Biochemist: The design is a nanobody against an ArsR family DNA-binding transcriptional regulator from Hyphomicrobiales.

The target, possibly one domain of the protein, is: MTRRLDEQSINSAATLLSAIENPKRLAILRILIEGEMPVGHLAETVGLSQSALSQHLAKLRNANVVQTRRDAQTIYYFSRSEPVRQILAALEDIFSEPVSKLSHSA

The starting nanobody is: EVQLLESGGGLVQPGGSLRLSCAASGFTFKDSLMSWVRQAPGKGPEWVSGIGGYFRGTYYADSVKGRFTISRDNSKNTLYLQMNSLRAEDTAVYYCAKTKIFGSLSGLEYRGQGTLVTVSS

The predicted pose of the binder on its target:
Amino acid sequence: MTRRLDEQSINSAATLLSAIENPKRLAILRILIEGEMPVGHLAETVGLSQSALSQHLAKLRNANVVQTRRDAQTIYYFSRSEPVRQILAALEDIFSEPVSKLSHSA
Amino acid sequence: EVQLLESGGGLVQPGGSLRLSCAASGFTFKDSLMSWVRQAPGKGPEWVSGIGGYFRGTYYADSVKGRFTISRDNSKNTLYLQMNSLRAEDTAVYYCAKTKIFGSLSGLEYRGQGTLVTVSS
Repeated sequence: MTRRLDEQSINSAATLLSAIENPKRLAILRILIEGEMPVGHLAETVGLSQSALSQHLAKLRNANVVQTRRDAQTIYYFSRSEPVRQILAALEDIFSEPVSKLSHSA
Repeated sequence: EVQLLESGGGLVQPGGSLRLSCAASGFTFKDSLMSWVRQAPGKGPEWVSGIGGYFRGTYYADSVKGRFTISRDNSKNTLYLQMNSLRAEDTAVYYCAKTKIFGSLSGLEYRGQGTLVTVSS
């Protein structure tokens, strides 16, 4: 049985791609697809002001690619989006160095 | 059963270096988020560093950024922490941990017995 993209699925895919086409939003999602992070730590981790992070997170929330959880005074962000996971894995496969290990900056 | 065994601790002078290792078994290491946590004498535990499973992103507490490097070797099921430019305040028992949350202690699923690092002149 062959899968096809219908019009609604194409619109959803475009919405997803629009949400992740930014380098900072990609960096945020690479973190959040693997584990949760407190929002207070996330801005420093990706090198953004809290204001800029808030704007990026709003776009990600509106596209339904991130979720939040509250534990007492702390808000955690994470992503359980399978489409995001698959896209990020594909991008990793496309752009990774084939013969050497890439170092990640601290 | 999950097992995490830390090694490589010891006594070192300020400015010195140590490399900690953590042998992991009992779970799919390559898919797991891993962290180092430390506890200094008389103080509460502190998250030090974390590393992702698939994307291998690395994350650090401000107190260790630029001095410590976390890494992993999935073929050996081993997590590492390279500690450079050590300071007296880095003295602590260091624990290897499997986690669900970066930058926080609340997501720790398992941790090892720890290895003692003492930085003293």

How does it sit?

Structural biologist: Every structure and effect on binding here is a computed best guess, not a measurement. Numbering runs sequentially along each chain, without an antibody scheme.

In CDR2, G53, Y54 and F55 make backbone hydrogen bonds to target E34. F55 lies against the target's helices at R30, I33, L88 and E92, while Y54 touches target A89 and E92 and hydrogen-bonds to D93. Nanobody Y59 rests on target I31, M37 and T45.

In CDR3, K100 and F102 pair backbone to backbone with target E36, and I101, S104 and S106 meet target Y76. Framework K65 forms a salt bridge with target E44, which also has the nanobody's like-charged D62 nearby.

Biochemist: That is our parent sequence, then, until a variant beats it. What happens in the first round, G52K+Y59F?

Structural biologist: The modelled interface deteriorates sharply. G52 only grazes target E34 and Y59 covers I31, M37 and T45, but the variant has no reliable placement. Lysine may not fit where glycine sits, though the edits cannot be separated. Neither is kept.

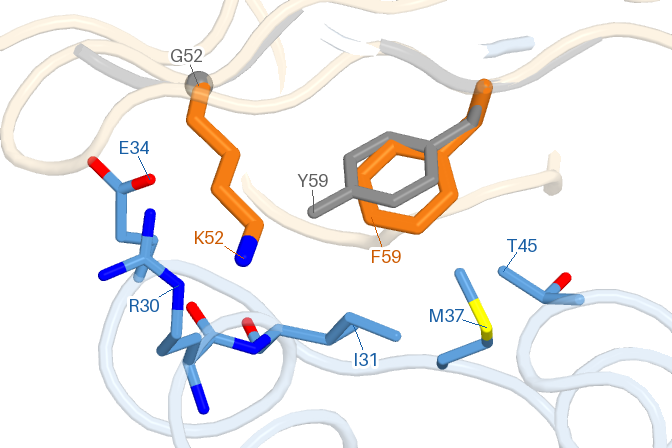
G52K+Y59F is laid onto the parent's pose near target I31, E34, M37 and T45, with old side chains gray, new ones orange and target residues blue. Here and below, any dashes link polar atoms that lie close in one sampled model; the description keeps to bonds found in a majority of the models.

Biochemist: What about F102Y?

Structural biologist: It comes out level in the prediction, so the parent sequence stays. Tyrosine keeps the contacts with target E36 and M37, adds packing against I31, E34 and G35, and hydrogen-bonds to the I31 backbone. Losses elsewhere may offset this: nanobody L33 leaves target E34, and nanobody S106 loses its bond to target Y76.

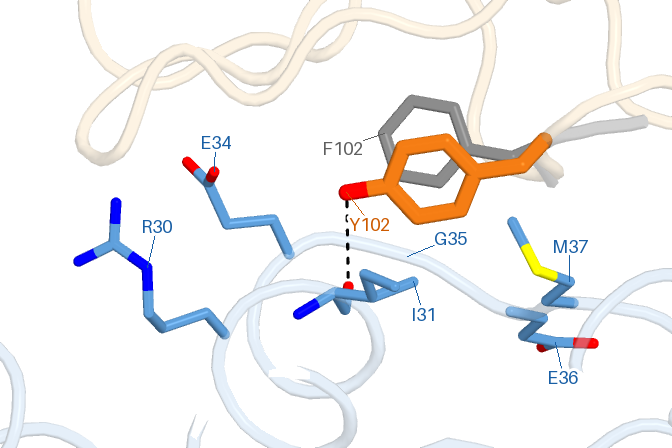
F102Y is shown with target I31, E34, G35, E36 and M37.

Biochemist: And F102W, at the same position?

Structural biologist: That is predicted to strengthen binding, and W102 enters the parent sequence. Tryptophan also keeps target E36 and M37, adds I31 and G35, and bonds to the I31 backbone. Since tyrosine makes that bond too, I infer that the larger ring fits this helix-to-loop junction better. Elsewhere, nanobody F55 gains target A89, Y59 trades target I31 for H41, and L33 slips off target E34.

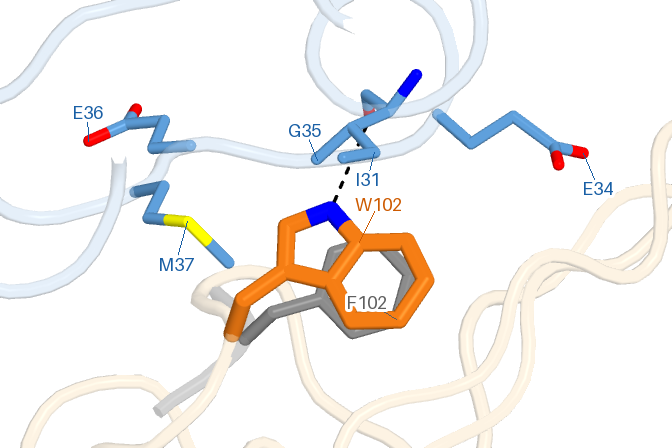
F102W appears beside target I31, G35, E36 and M37.

Biochemist: How does Y59L+W102R fare?

Structural biologist: It falls far behind in the prediction and is dropped. In the parent sequence, both rings touch target M37, with Y59 also on H41 and T45 and W102 on I31 and G35. Without them, no convincing pose emerges. A charged arginine may suit that largely nonpolar patch poorly, but this round isolates neither edit.

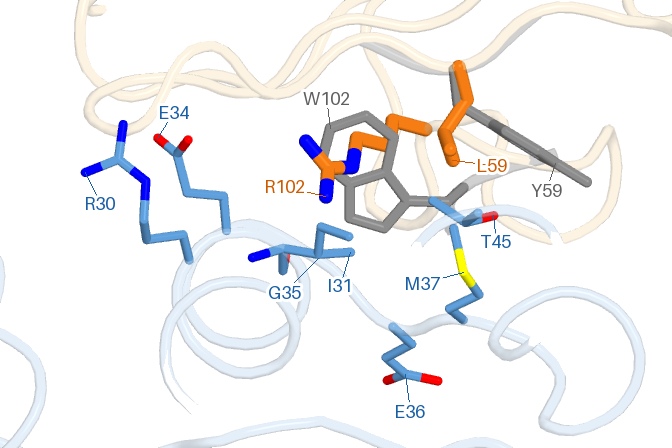
Y59L+W102R is overlaid on the parent's pose, with target I31, G35, M37 and T45.

Biochemist: What does L33N+Y54W do?

Structural biologist: The modelled interaction gets much weaker, so neither edit stays. Nanobody L33 only brushes target E34 and G35, whereas Y54 bonds to E34 and leans on A89 and E92. The variant's position is too uncertain to say whether the added polarity or the added bulk matters more.

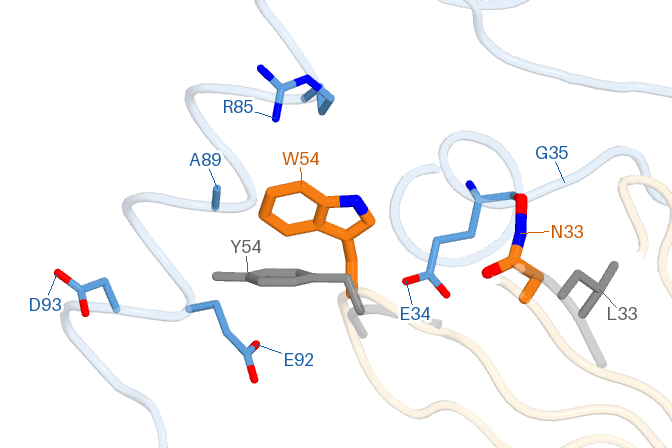
L33N+Y54W is shown among target E34, G35, A89, E92 and D93.

Biochemist: Next is G57V.

Structural biologist: The modelled interface improves, and V57 is carried forward. Glycine has no steady contact here, while valine reaches target R30 and I31. A small branched hydrocarbon suits isoleucine and the aliphatic stem of arginine, so it probably covers helix surface that glycine leaves unused.

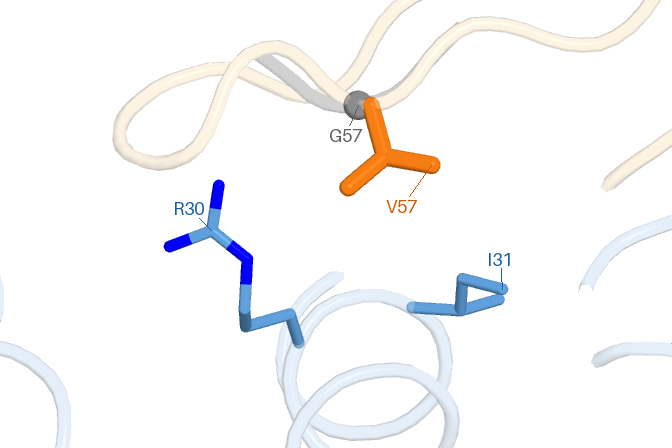
G57V appears with target R30 and I31.

Biochemist: And L33G, in CDR1?

Structural biologist: It is predicted to bind worse, so leucine remains. L33 hardly reaches target E34 and G35, and glycine makes no lasting contact. The neighbours shift, however: nanobody V57 loses target I31, Y59 moves from target H41 to I31, and W102 picks up target E34. That suggests leucine supports the residues doing the binding.

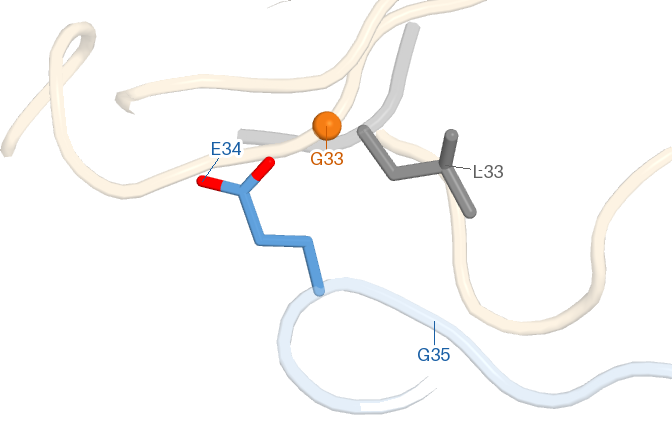
L33G is shown near target E34 and G35.

Biochemist: What comes of V57E+W102L?

Structural biologist: The pair is predicted to weaken binding greatly and is discarded. V57 and W102 both cover target I31, and the variant cannot be placed with confidence. Glutamate brings charge toward that hydrophobic residue, and leucine's side chain cannot bond to its backbone, so either edit could be responsible.

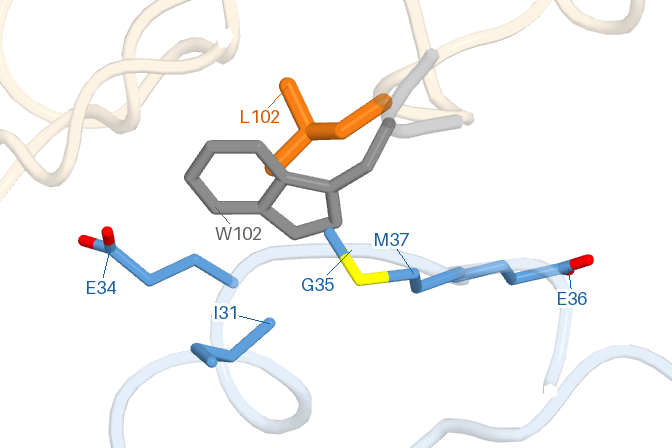
W102L is drawn with target I31, G35, E36 and M37.

Biochemist: How about G53Y+S106K?

Structural biologist: This one comes out ahead in the prediction, and both edits join the parent sequence. Y53 keeps the backbone bond to target E34 and now packs against it too. Where S106 merely skims target Y76, K106 forms a salt bridge with D71, on a target strand. Nanobody Y54 loses its bond to target D93. The gain could come from the ring, the charge pair or both.

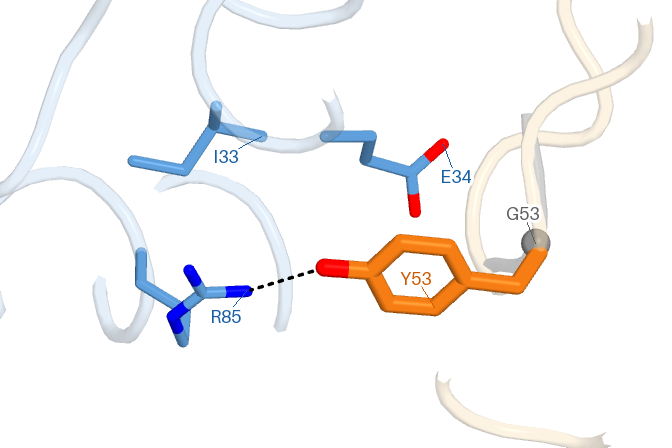
G53Y is shown with target I33, E34 and R85.

Biochemist: What does the round with I101W give?

Structural biologist: A much weaker modelled interaction, so I101 stays. Isoleucine lies against target E36 and Y76, while tryptophan leaves the nanobody without a dependable pose. Its bulk may disturb the neighbouring backbone pairing with E36.

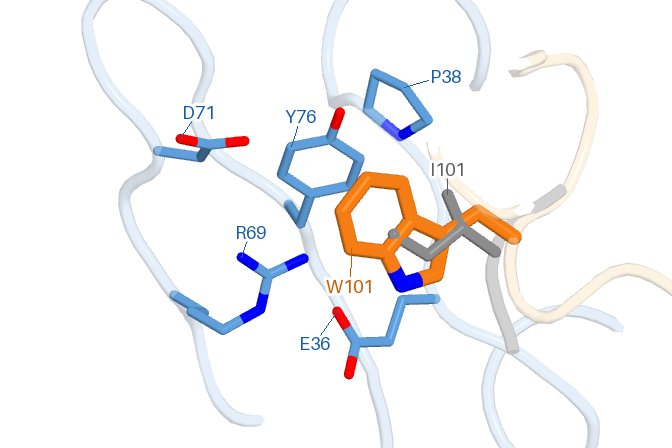
I101W appears among target E36, P38, R69, D71 and Y76.

Biochemist: And I101V+W102F?

Structural biologist: The modelled interface deteriorates badly, and the parent sequence stands. Valine still touches target E36 and Y76. Phenylalanine retains the packing on target I31, G35 and M37 and the pairing with E36, but cannot hydrogen-bond to the I31 backbone. That loss may matter, as may a looser fit from either smaller side chain.

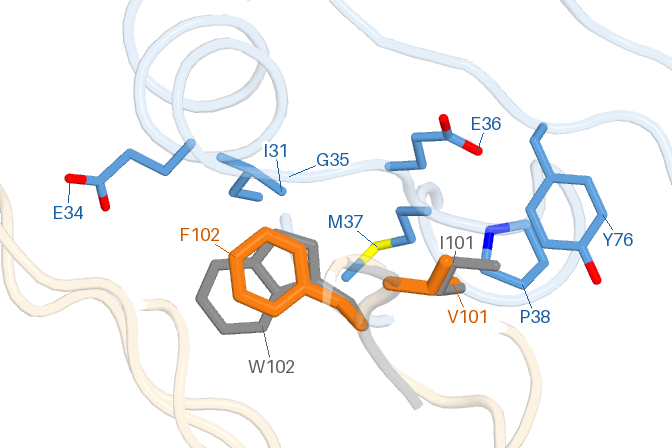
I101V+W102F is shown with target I31, G35, E36, M37 and Y76.

Biochemist: What happens with Y53N?

Structural biologist: It is predicted to bind far worse, so tyrosine is retained. Asparagine preserves the backbone bond to target E34 but loses the packing against it. With nanobody K106 unchanged, this suggests the Y53 ring contributes in its own right.

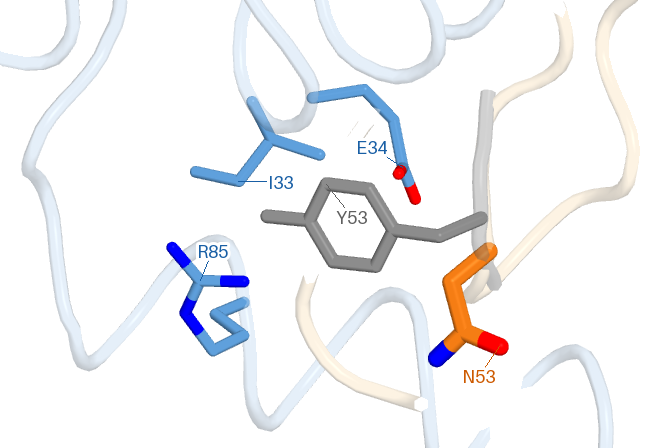
Y53N is drawn beside target I33, E34 and R85.

Biochemist: And next door, Y54F?

Structural biologist: It comes out far behind in the prediction and is not kept. Phenylalanine holds the backbone bond to target E34 and the contact with A89, but loses E92. The hydroxyl may help seat the ring on this acidic stretch of helix. The parent sequence already lacks the bond to target D93, so the contacts only partly explain so large a drop.

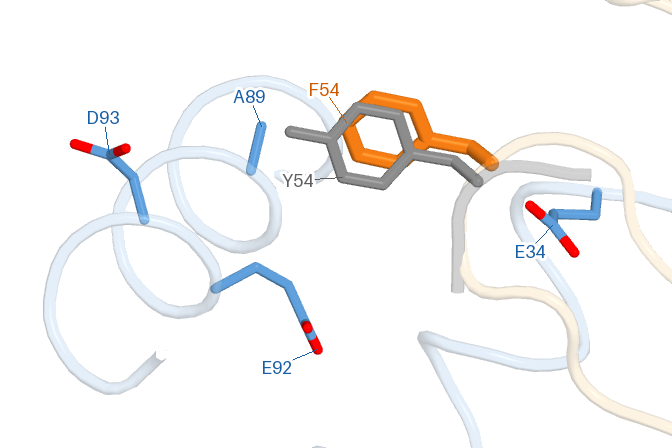
Y54F is shown with target E34, A89, E92 and D93.

Biochemist: What does Y59L do on its own?

Structural biologist: Predicted binding is essentially unchanged, and the parent sequence keeps Y59. Leucine touches only target T45, giving up M37 and both the packing and the hydrogen bond at H41. Those contacts seem dispensable. That points toward W102R as the trouble in Y59L+W102R, although the parent sequence differs.

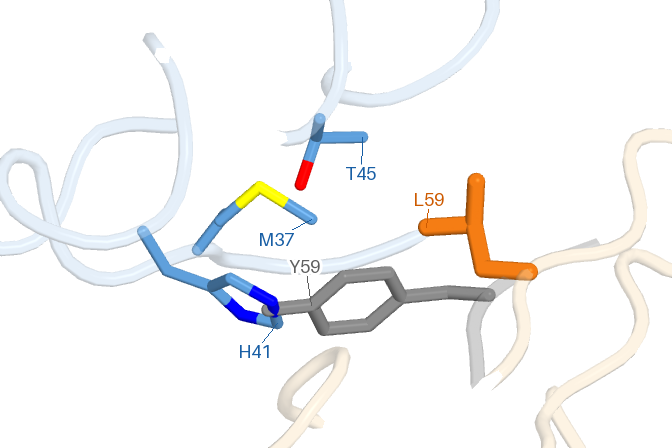
Y59L appears with target M37, H41 and T45.

Biochemist: How does F55E turn out?

Structural biologist: It is predicted to weaken binding severely and is set aside. F55 nestles among target R30, I33, E34, L88, A89 and E92, whereas the glutamate variant finds no settled position. Presumably it both strips away hydrophobic packing and brings a negative charge up to E34 and E92.

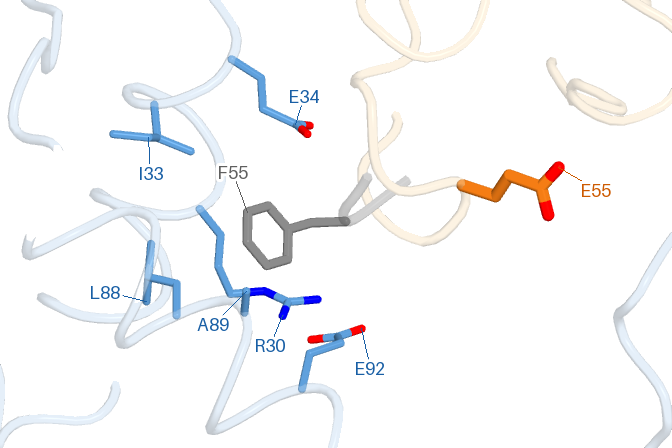
F55E is laid onto the parent's pose among target R30, I33, E34, L88, A89 and E92.

Biochemist: And K100N?

Structural biologist: The modelled interaction is about as strong as before, and K100 stays. Asparagine makes the same backbone-to-backbone bond with target E36, so the main chain appears to do the work, with little need for the charge.

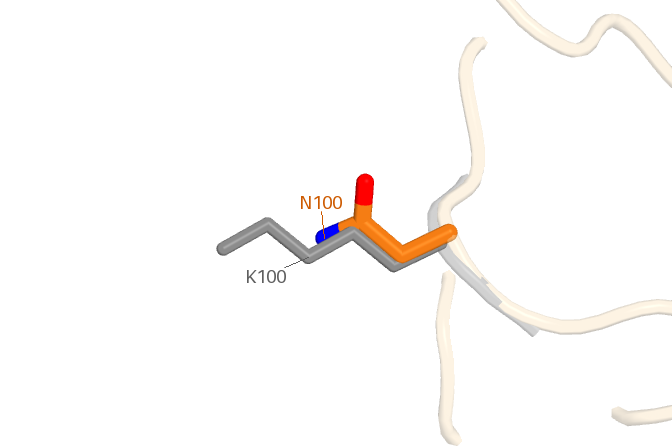
K100N is shown with no target residue close enough to be drawn.

Biochemist: What about F55W+W102L?

Structural biologist: That variant is predicted to bind much worse and is dropped. No trustworthy pose remains to compare with F55's seat around target I33 and L88, or W102's on I31 and M37. Tryptophan might crowd the first site, or leucine underfill the second. Both variants containing W102L fare poorly, but neither isolates it.

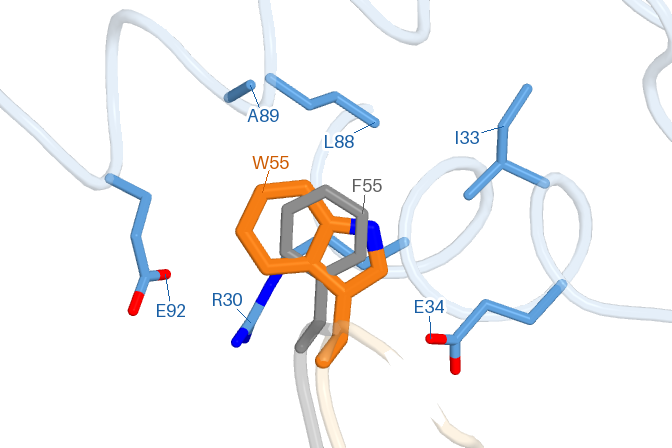
F55W is drawn with target R30, I33, E34, L88, A89 and E92.

Biochemist: What is the result for Y54W+W102Y?

Structural biologist: The modelled interface deteriorates greatly, so neither edit is adopted. W54 keeps target E34 and E92 but loses A89. Y102 keeps target G35, E36 and M37 but neither touches nor bonds to I31, and nanobody V57 loses target R30. With losses around both edits, I cannot apportion the blame.

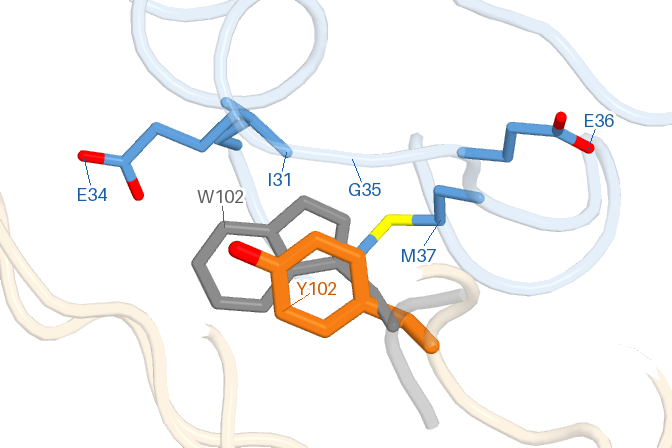
W102Y appears beside target I31, G35, E36 and M37.

Biochemist: And V57I+W102Y?

Structural biologist: It lands far behind the parent sequence in the prediction. I57 holds target R30 but loses I31. Y102 still touches target I31 and M37 and pairs with E36, but loses G35 and the bond to the I31 backbone. A poorer fit around I31 is plausible, from either edit or both.

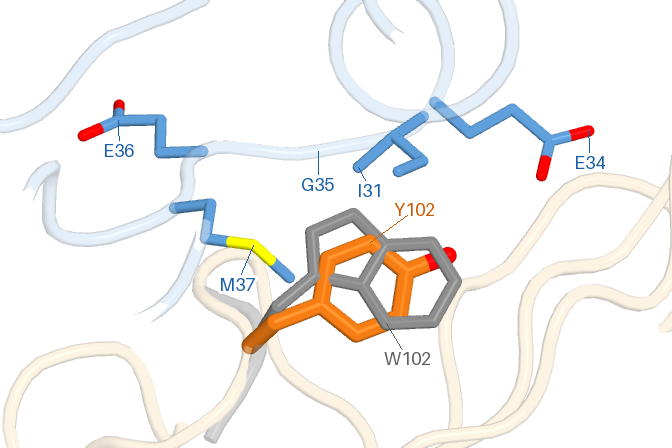
W102Y is shown with target I31, E34, G35, E36 and M37.

Biochemist: Which design ranks highest overall?

Structural biologist: The one carrying G53Y+G57V+F102W+S106K. It is predicted to bind far better than the start, with a confidently modelled interface.

Its sequence is: EVQLLESGGGLVQPGGSLRLSCAASGFTFKDSLMSWVRQAPGKGPEWVSGIGYYFRVTYYADSVKGRFTISRDNSKNTLYLQMNSLRAEDTAVYYCAKTKIWGSLKGLEYRGQGTLVTVSS

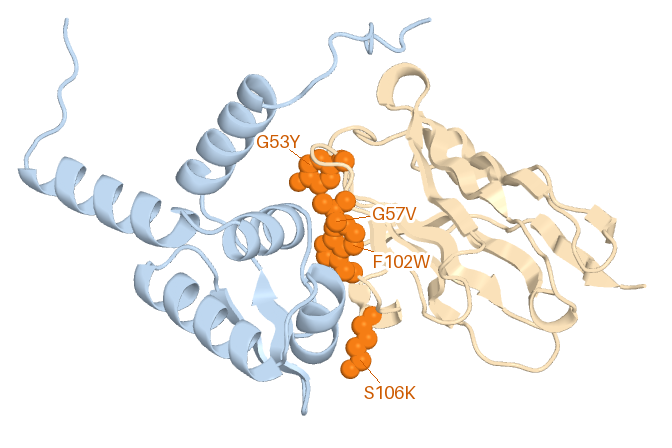
The whole complex has the target in pale blue, the nanobody in pale orange and the side chains that differ from the start as orange spheres.

Biochemist: So what does this target want from a binder?

Structural biologist: The predictions favor backbone hydrogen bonds to target E34 and E36, surrounded by closely fitted side chains. In CDR2, that means tyrosine at 53 against target E34, tyrosine with its hydroxyl at 54 along A89 and E92, phenylalanine at 55 by I33 and L88, and valine at 57 over R30 and I31.

In CDR3, they favor isoleucine at 101 against target E36 and Y76, and tryptophan at 102, covering I31, G35 and M37 while bonding to the I31 backbone. Lysine at 106 pairs with target D71, though its separate value is untested. Nanobody L33 seems worth keeping as a support, while positions 59 and 100 tolerate leucine and asparagine respectively.

They argue against a negative charge at nanobody position 55, a bulky ring at 101, and removing the ring at 53 or the hydroxyl at 54. Lysine at 52 and replacements for W102 also look unfavorable, though much of that evidence comes from paired edits.